# Remodelling a nanobody interface on an OmpA-like domain

The target is an OmpA-like domain-containing protein from *Phyllobacterium brassicacearum*, and the sequence used may be only one domain of it. Domains of this family are best known for binding peptidoglycan, the mesh of the bacterial cell wall.

Target sequence: MSLPGDVLFAFDSDAVSKNAEPALEKITRFIASVPAGVVVVEGHTDSVGTQAYNHDLSRRRARSVAAWLTAHGVPEARLTERGKGEGEPVATNETEAGKATNRRVDFIVPK

The binder is a nanobody, a single antibody domain that makes most of its contacts through three loops, CDR1, CDR2 and CDR3. Its residues are numbered sequentially along the chain, not by an antibody scheme.

Starting nanobody: QVQLQESGGGLVQPGGSLRLSCAASGTTVEDAYMGWYRQAPGKERELVASIISAENIKYAESVEGRFTISRDNVKNTLYLQMNSLKPEDTAMYYCRDLYYKSWGQGTQVTVSS

Computed backbone of the complex, before any changes:
């Protein structure tokens, strides 16, 4: 399950946007419906910027989302976070639409 | 480095009140996602209250209506006002910065006749 970075964060920010809160409430319910185990909160960027910058931004973004979920009742034992920067695209980085798709946070459920 | 120091715990009779304080440094409580946890003997730590903003505050069902989380941004301090205390509220209470994952050392609350 994924949420668009442009919904979650203001431009060039790791602070969770107020507009993202309804979508994150759905993620809280989704995690509650998943069997016991760790859900990975994984940050991703497009290819704009350095690899080092994008790894750091994606890590900070994933941590902010995990902290938001914890504040809303998700047990910390259910969460881990990591950043992948630009290294795992799911669409082309050659178009604005593809870049927007790559700017995301994934929620990876246990098997 | 985020440092958190709890105070205000103690022994209180059922129905009594206490206010816990958490003095913070290395983080700004106004901007932080903060929470109060408690751990009763033999139990896991549980989140009892959290604050993201003045408009985004959550409570565990067991304490809703009795506990109030708040903050003083000038003193950089988080509070937990605990009213109508019950013996089941007996626990070590911890303050936490949820982003930096920092814990305080805790303050003991004991509710007993």
């Amino acid at each position: 399950m994924s949420l668009p970075g442009d919904v979650l964060f203001a431009f060039d920010s790791d602070a969770v946007s107020k507009n993202a809160e309804p979508a994150l409430e759905k993620i809280t319910r989704f995690i509650a419906s998943v069997p016991a185990g760790v859900v990975v909160v994984e940050g991703h960027t497009d290819s704009v910027g350095t690899q080092a910058y994008n790894h750091d931004l994606s890590r900070r973004r994933a941590r902010s989302v995990a902290a938001w979920l914890t504040a809303h009742g998700v047990p910390e034992a259910r969460l881990t976070e990591r950043g992948k920067g630009e290294g795992e695209p799911v669409a082309t980085n050659e178009t604005e639409a593809g870049k927007a798709t790559n700017r995301r946070v994934d929620f990876i459920v246990p098997k | 480095q985020v440092q958190l120091q709890e105070s205000g715990g103690g022994l209180v009779q059922p129905g009594g009140s206490l206010r816990l304080s958490c003095a913070a440094s290395g983080t700004t409580v106004e901007d932080a996602y903060m929470g109060w946890y408690r751990q009763a003997p033999g139990k896991e730590r549980e989140l009892v209250a959290s604050i993201i903003s003045a408009e985004n505050i959550k409570y565990a069902e067991s304490v809703e209506g009795r506990f109030t989380i708040s903050r003083d941004n000038v003193k950089n301090t988080l509070y937990l006002q605990m009213n109508s205390l019950k013996p089941e509220d007996t626990a070590m209470y911890y303050c936490r910065d949820l982003y930096y994952k920092s814990w305080g050392q805790g303050t003991q609350v004991t509710v007993s006749s």

The site is mostly helical. On the target, Ala67, Trp68, Thr70 and Ala71 offer a largely nonpolar strip, with His72 beside it and Arg63 and Ser64 close by. Charged residues lie around this strip: Lys18, Glu21, Glu76 and Glu81. In the starting model, the nanobody covered the strip with Tyr33, Ile52 and Leu98, set Tyr99 on Arg63 and Ser64, and paired Glu55, Arg96 and Lys101 with target charges.

Structures and effects alike were computed; nothing here was measured in the laboratory. In each round, changes were made to the parent sequence, meaning the best design so far.

## Round 1: tyrosine 33 to arginine, arginine 96 to isoleucine

The first round combined tyrosine 33 to arginine in CDR1 with arginine 96 to isoleucine in CDR3. Together they were predicted to diminish binding greatly, and the parent sequence stayed as it was. Tyr33 had rested on target Ala67 and Trp68, while Arg96 had formed a salt bridge with target Glu76. The variant gave no reliable placement, so its new contacts cannot be read. A likely reason is chemical mismatch, with a charge brought to a nonpolar patch and another removed from its acidic partner. The two effects cannot be separated.

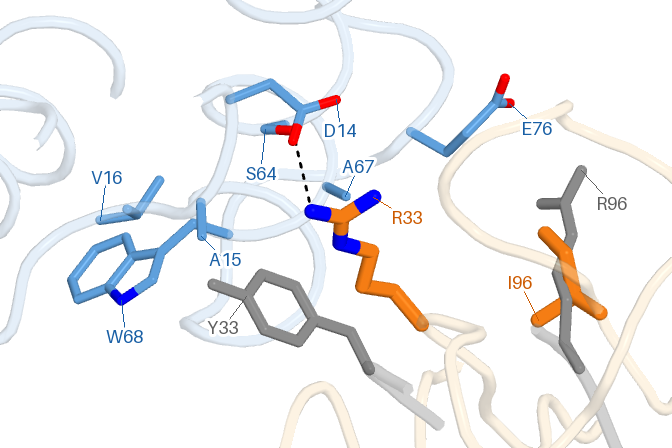
Tyrosine 33 to arginine and arginine 96 to isoleucine, with the old side chains in gray, the new ones in orange and target residues, including Ala67, Trp68 and Glu76, in blue. The close-ups each come from a single predicted structure, whose polar contacts are dashed; some don't hold up in repeat predictions, and the text doesn't count them.

## Round 2: tyrosine 99 to tryptophan, lysine 101 to tyrosine

Both changes fell in CDR3: tyrosine 99 to tryptophan and lysine 101 to tyrosine. The pair was expected to hurt binding badly, so the parent sequence was kept. In the parent, Tyr99 lay against target Arg63 and Ser64, and Lys101 made a salt bridge with target Glu81. No trustworthy pose emerged for the variant. Tyrosine carries no positive charge to offer Glu81, which may account for part of the loss, but the contribution of the tryptophan remains unknown.

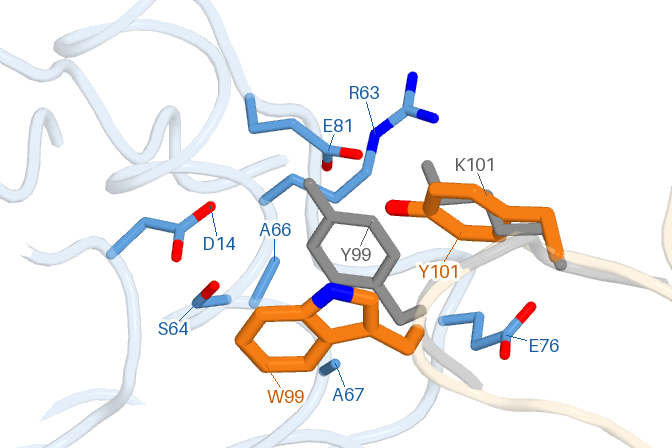
Tyrosine 99 to tryptophan and lysine 101 to tyrosine, laid onto the parent's pose, near target Arg63, Ser64 and Glu81.

## Round 3: isoleucine 52 to methionine, leucine 98 to alanine

Here isoleucine 52 in CDR2 became methionine and leucine 98 in CDR3 became alanine. The combination was predicted to be strongly damaging and was not carried forward. Ile52 had covered target Trp68 and Ala71, and Leu98 had covered Thr70 and Ala71, so both belonged to the nonpolar center of the interface. The variant's position could not be modelled with confidence. Alanine is much smaller than leucine and probably left part of the strip uncovered, although the methionine may also have contributed.

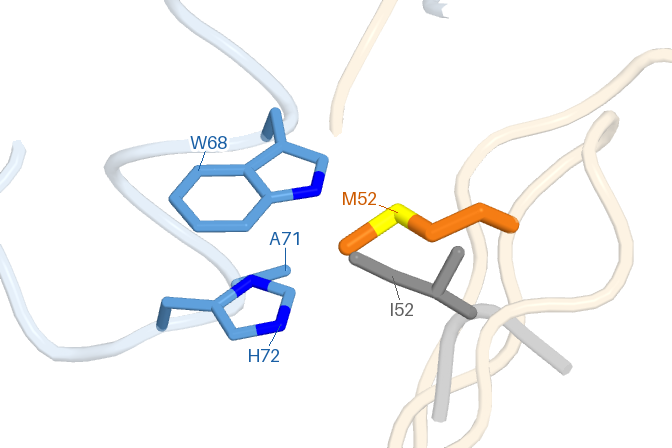
Isoleucine 52 to methionine, beside target Trp68, Ala71 and His72.

## Round 4: tyrosine 33 to leucine

This round made a single change, tyrosine 33 to leucine in CDR1. It was predicted to be harmful, though less severely than the earlier combinations, and the parent sequence was retained. Tyr33 had touched both Ala67 and Trp68 on the target; Leu33 kept Ala67 but lost Trp68. Losing an aromatic neighbor for Trp68 may have contributed, but that is a tentative reading of one lost contact.

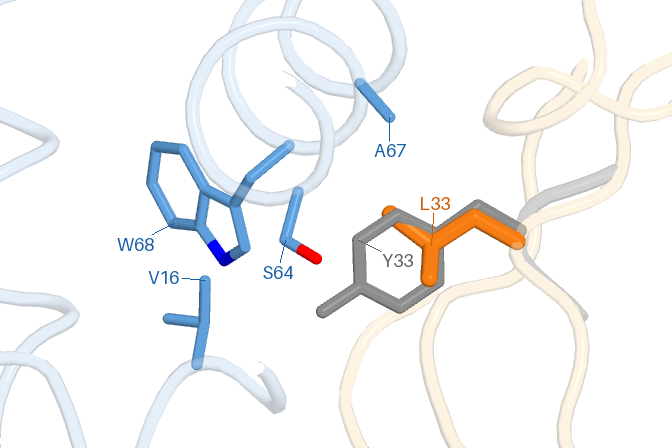
Tyrosine 33 to leucine, near target Ala67 and Trp68.

## Round 5: serine 50 to threonine, isoleucine 52 to tryptophan

Two CDR2 positions changed: serine 50 to threonine and isoleucine 52 to tryptophan. A large loss of binding was predicted, and the parent sequence remained in place. Ser50 had made a hydrogen bond to the backbone of target Ala71 and also touched that residue, while Ile52 sat against Trp68 and Ala71. The new side chains had no dependable modelled placement. Both are larger than the ones they replaced, so crowding is a plausible cause, but the responsible change cannot be identified.

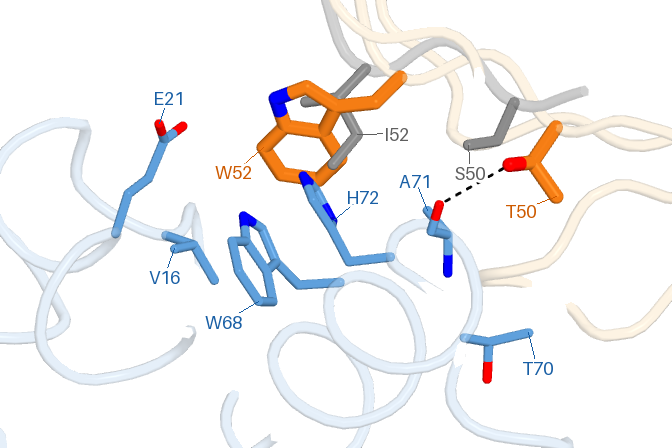
Serine 50 to threonine and isoleucine 52 to tryptophan, around target Trp68, Ala71 and His72.

## Round 6: tyrosine 33 to asparagine, asparagine 56 to proline

Tyrosine 33 in CDR1 was changed to asparagine, together with asparagine 56 to proline in CDR2. This pair was predicted to be highly damaging and was set aside. Tyr33 had covered target Ala67 and Trp68, and Asn56 had made hydrogen bonds to target Glu21 and His72. With no credible pose, it is unclear what replaced those contacts. Proline's side chain cannot form hydrogen bonds, and asparagine is a more polar partner for the nonpolar patch; either could have contributed.

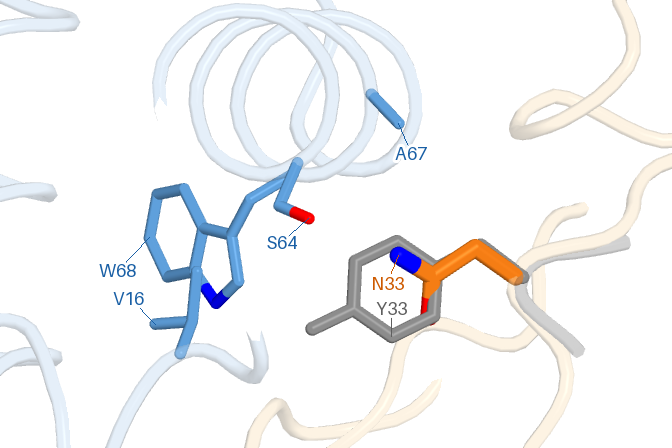
Tyrosine 33 to asparagine, laid onto the parent's pose, near target Ala67 and Trp68.

## Round 7: isoleucine 52 to valine, asparagine 56 to aspartate

In CDR2, isoleucine 52 became valine and asparagine 56 became aspartate. The two changes together were predicted to boost binding, and both were carried into the parent sequence. Val52 now touched target His72 instead of Trp68 and Ala71. Asp56 kept the hydrogen bond to His72 and lay against it, but exchanged its hydrogen bond with Glu21 for an unfavorable closeness between two negative charges. The acidic group may suit His72, particularly if that histidine is protonated. Still, the contacts do not clearly explain the gain, nor which change produced it.

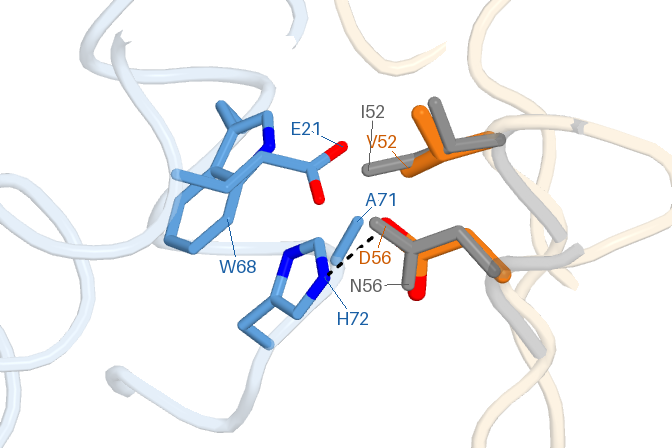
Isoleucine 52 to valine and asparagine 56 to aspartate, near target Glu21, Trp68, Ala71 and His72.

## Round 8: leucine 98 to methionine, tyrosine 99 to aspartate

Neighboring CDR3 residues changed here, leucine 98 to methionine and tyrosine 99 to aspartate. Binding was expected to suffer heavily, so the parent sequence was unchanged. In that parent, Leu98 covered target Ala67, Thr70 and Ala71, and Tyr99 covered Arg63 and Ser64. The modelled variant had no convincing placement. Aspartate gives up the broad aromatic surface of tyrosine, a likely cost even with target Arg63 nearby, but the methionine was not tested separately.

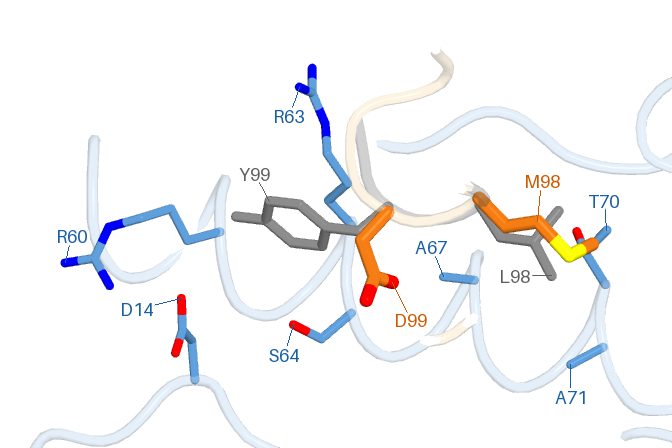
Leucine 98 to methionine and tyrosine 99 to aspartate, laid onto the parent's pose, near target Arg63, Ser64, Ala67 and Ala71.

## Round 9: tyrosine 33 to isoleucine, leucine 98 to isoleucine

Isoleucine was placed at two positions, replacing tyrosine 33 in CDR1 and leucine 98 in CDR3. The pair was predicted to be advantageous, and both changes joined the parent sequence. Ile33 kept target Ala67 but gave up Trp68, just as leucine had at this position. That lost contact therefore cannot by itself decide the outcome. Ile98 preserved the contacts with Ala67, Thr70 and Ala71, while the nanobody's framework residue Leu47 newly reached target Ala71. This extra nonpolar contact may have helped, but credit cannot be divided between the two changes.

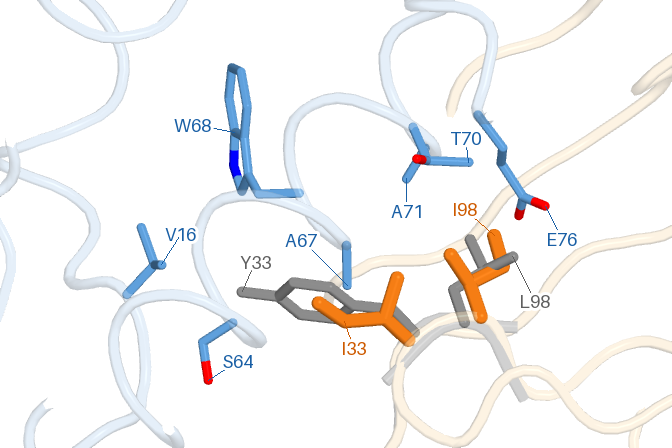
Tyrosine 33 to isoleucine and leucine 98 to isoleucine, along target Ala67, Trp68, Thr70 and Ala71.

## Round 10: serine 50 to glycine, tyrosine 99 to phenylalanine

Serine 50 in CDR2 was changed to glycine and tyrosine 99 in CDR3 to phenylalanine. The combination was predicted to be tolerated, with essentially no net effect, and the parent sequence was kept. Gly50 lost the hydrogen bond to the Ala71 backbone and had only a faint contact with that target residue. Phe99 remained against Arg63 and Ser64 but lost its contact with Ala67 and the hydrogen bond from its own backbone to Arg63. Why these losses cost so little is not evident from the contacts. Phenylalanine does preserve the aromatic ring, which may be what matters most at position 99.

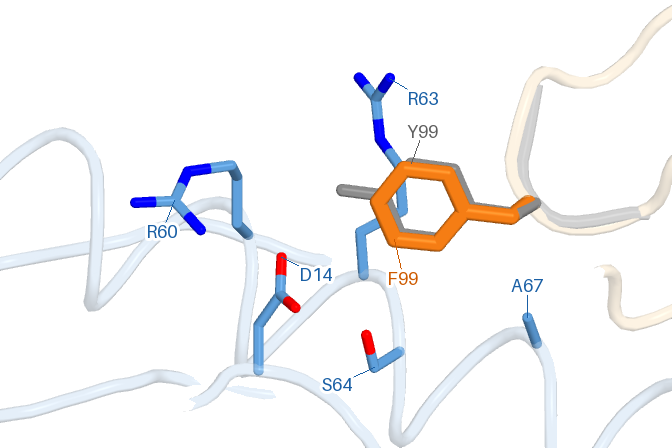
Tyrosine 99 to phenylalanine, near target Arg63, Ser64 and Ala67.

## Round 11: lysine 58 to tyrosine

A single CDR2 change replaced lysine 58 with tyrosine. It was predicted to boost binding and became part of the parent sequence. Lys58 had touched only target His72, whereas Tyr58 reached Ala71, His72 and Gly73. A broad aromatic side chain probably suits this surface better than a flexible, charged one. Since nothing else was changed, the predicted gain belongs to this substitution.

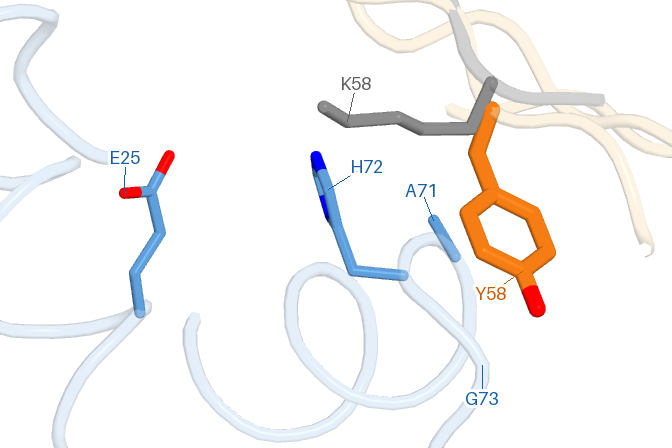
Lysine 58 to tyrosine, beside target Ala71, His72 and Gly73.

## Round 12: isoleucine 98 to methionine, tyrosine 99 to serine

CDR3 received two changes, isoleucine 98 to methionine and tyrosine 99 to serine. They were predicted to be severely harmful together, and the parent sequence stood. Met98 kept Thr70 and Ala71 but lost Ala67. Ser99 retained only marginal contact with Arg63, Ser64 and Ala67, where Tyr99 had been firmly seated. Elsewhere, Ile33 gained target Trp68, while Asp56 lost a hydrogen bond to Trp68 and Tyr58 lost His72. Serine is probably too small to replace the tyrosine, though some of the damage may come from methionine.

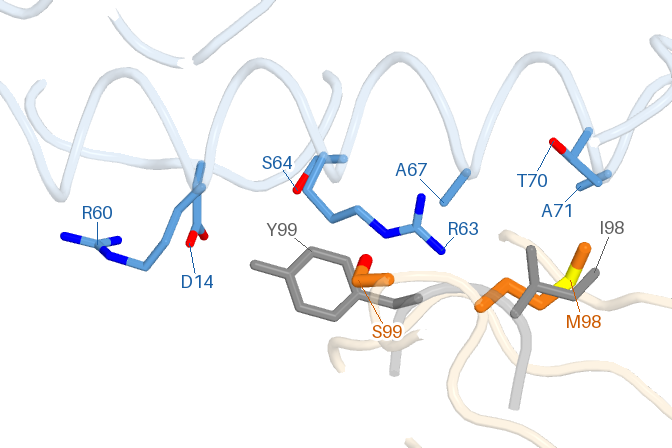
Isoleucine 98 to methionine and tyrosine 99 to serine, near target Arg63, Ser64, Ala67, Thr70 and Ala71.

## Round 13: tyrosine 58 to lysine, isoleucine 98 to leucine

Tyrosine 58 in CDR2 returned to lysine, and isoleucine 98 in CDR3 returned to leucine. Binding was predicted to diminish, so neither reversal was kept. Lys58 held only target His72, losing Ala71 and Gly73, whereas Leu98 touched the same three residues as Ile98. Val52 gained Trp68, but Leu47 lost Ala71, Tyr99 lost Ala67, and Asp56 lost its hydrogen bond to Trp68. The reduced nonpolar coverage at position 58 fits the result of testing that position alone, but a cost from leucine cannot be excluded.

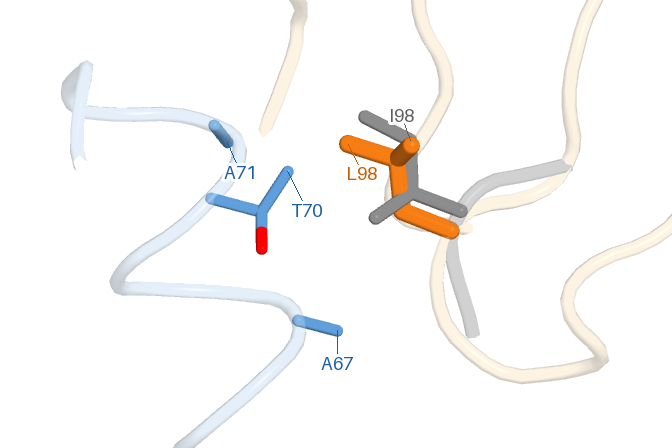
Isoleucine 98 to leucine, against target Ala67, Thr70 and Ala71.

## Round 14: tyrosine 58 to arginine, tyrosine 99 to lysine

Two tyrosines gave way to basic residues, position 58 in CDR2 to arginine and position 99 in CDR3 to lysine. A large drop in binding was predicted, leaving the parent sequence in force. Arg58 contacted and hydrogen-bonded target His72 but lost Ala71 and Gly73. Lys99 gained a salt bridge with Asp14 and a hydrogen bond to Ser64, stayed against Arg63 and Ser64, and lost Ala67. Asp56 also lost its hydrogen bond to Trp68, although Ile33 gained contact there. The new polar contacts evidently did not compensate in the prediction, perhaps because Lys99 placed a positive charge beside Arg63.

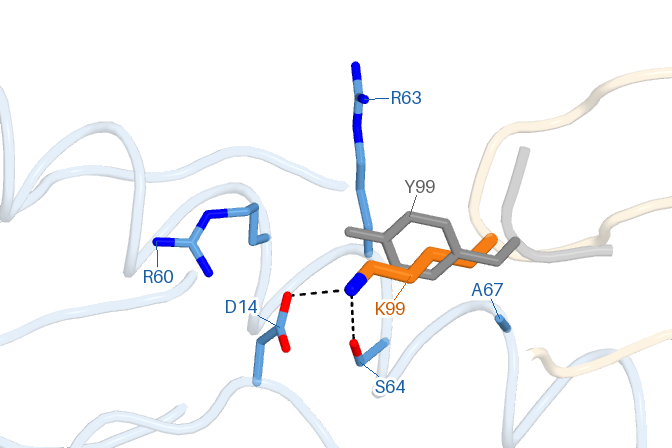
Tyrosine 99 to lysine, near target Asp14, Arg63, Ser64 and Ala67.

## Round 15: glutamate 30 to arginine, glutamate 55 to aspartate

Glutamate 30 in CDR1 became arginine, and glutamate 55 in CDR2 became aspartate. The pair was predicted to be harmless, close to neutral overall, and the parent sequence was not replaced. Residue 30 had no lasting contact with the target before or after. Glu55 had formed a salt bridge with Lys18, but Asp55 only grazed it, probably because its side chain is shorter. Either that salt bridge contributes little to predicted binding or the change at position 30 offset its loss.

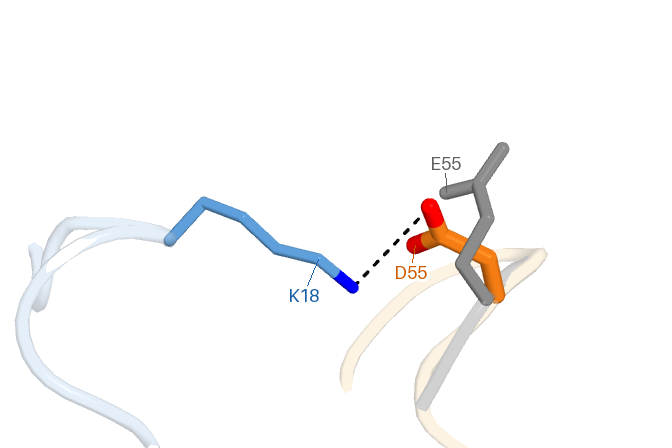
Glutamate 55 to aspartate, beside target Lys18.

## Round 16: isoleucine 33 to glutamate

The only change was isoleucine 33 to glutamate in CDR1. It was predicted to be very damaging and was not adopted. Ile33 had rested on target Ala67; for Glu33, no secure placement was found. A negative charge is a poor match for this nonpolar patch, which offers nothing to repay it for leaving water.

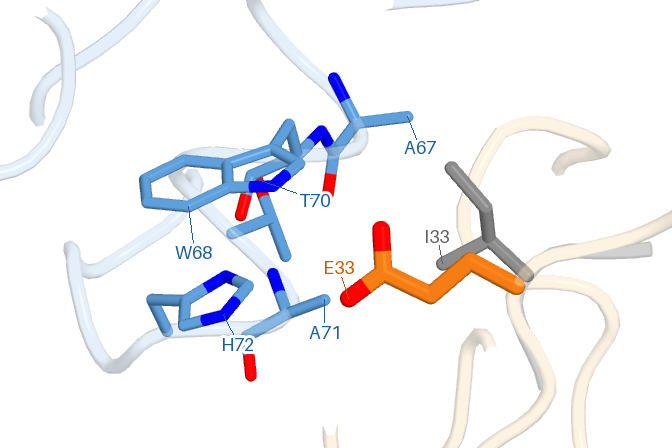
Isoleucine 33 to glutamate, laid onto the parent's pose, near target Ala67, Trp68 and Ala71.

## Round 17: tyrosine 99 to serine, lysine 101 to arginine

Tyrosine 99 was changed to serine and lysine 101 to arginine, both in CDR3. This combination was expected to hurt binding severely, and the parent sequence was retained. Ser99 had only weak contact with target Arg63 and Ala67 and lost Ser64. Arg101 kept Lys101's salt bridge with Glu81, along with its awkward closeness to the like-charged Arg63. Asp56 touched His72 but lost its hydrogen bond to Trp68. The loss of aromatic surface at position 99 is the likelier cause, though arginine's share was not isolated.

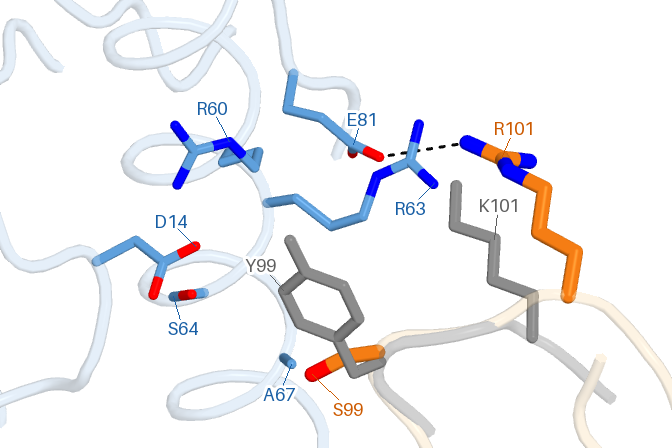
Tyrosine 99 to serine and lysine 101 to arginine, near target Arg63, Ser64, Ala67 and Glu81.

## Round 18: isoleucine 33 to tyrosine, aspartate 56 to serine

Isoleucine 33 in CDR1 returned to tyrosine, while aspartate 56 in CDR2 became serine. Together they were predicted to be harmful, and the parent sequence was kept. Tyr33 regained Trp68 while holding Ala67. Ser56 kept a hydrogen bond to His72 and escaped the repulsion from Glu21, but lost the hydrogen bond to Trp68. Val52 also gained His72, and the backbone of Tyr99 gained a hydrogen bond to Arg63. The contacts therefore do not explain the decline; losing the negative charge at position 56 is one possibility.

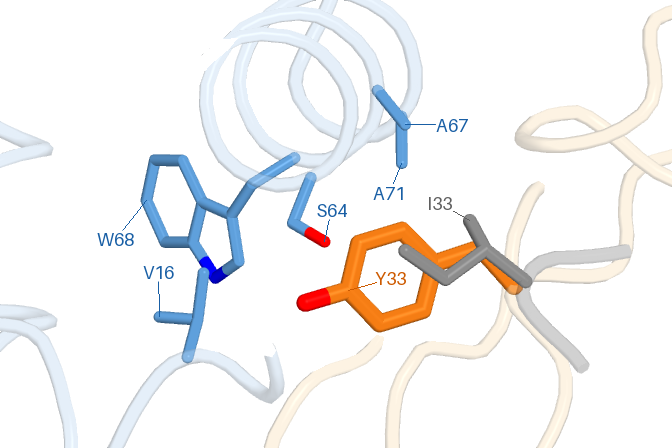
Isoleucine 33 to tyrosine, near target Ala67, Trp68 and Ala71.

## The final design

The parent sequence left after this round was the best overall, and was predicted to bind far better than the starting nanobody. It carries isoleucine 33, valine 52, aspartate 56, tyrosine 58 and isoleucine 98, and its interface was modelled with confidence.

Final nanobody: QVQLQESGGGLVQPGGSLRLSCAASGTTVEDAIMGWYRQAPGKERELVASIVSAEDIYYAESVEGRFTISRDNVKNTLYLQMNSLKPEDTAMYYCRDIYYKSWGQGTQVTVSS

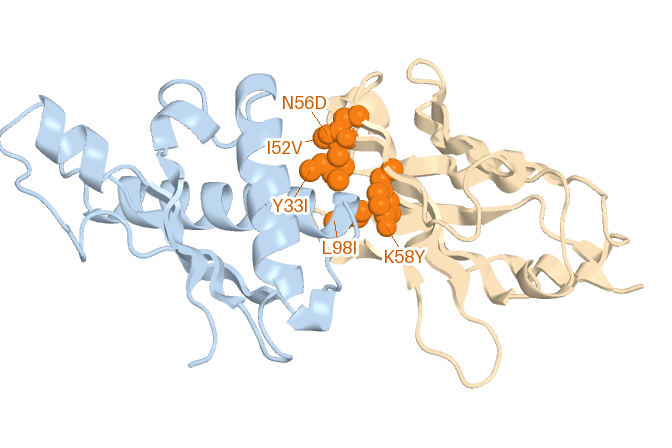
The whole final complex, with the target in pale blue, the nanobody in pale orange and the side chains that differ from the start shown as orange spheres.

## What this target wants from a binder

The predictions favor a nonpolar center framed by selected polar contacts. Position 33 faces target Ala67 and appears to want an uncharged, nonpolar side chain. Isoleucine was part of a favorable pair, leucine alone was worse than tyrosine, and glutamate alone was strongly unfavorable. Position 98 covers Ala67, Thr70 and Ala71. Isoleucine is the preferred choice there, but its advantage over leucine was never isolated; alanine and methionine appeared only in unfavorable combinations.

Position 58 gives the clearest lesson: tyrosine, spread over Ala71, His72 and Gly73, was predicted to be better than lysine in a direct test. At position 99, an aromatic ring over Arg63 and Ser64 seems valuable. Phenylalanine was tolerated in combination, while serine, aspartate and lysine all accompanied large losses. Tryptophan did too, so aromaticity alone may not be enough.

Valine at 52 and aspartate at 56 were favored as a pair, with aspartate offering a polar partner to His72 and Trp68 despite its closeness to Glu21. Keeping arginine 96 opposite Glu76 and lysine 101 opposite Glu81 is prudent, although neither was tested alone. Serine 50 and glutamate 55 look more forgiving, again only from paired changes.

What the predictions advise against is charge on the Ala67 patch, small or charged replacements at 99, and giving up nonpolar coverage at 58 for a single polar contact. More contacts did not always mean stronger predicted binding, so each contact is best treated as a clue to test, not as proof.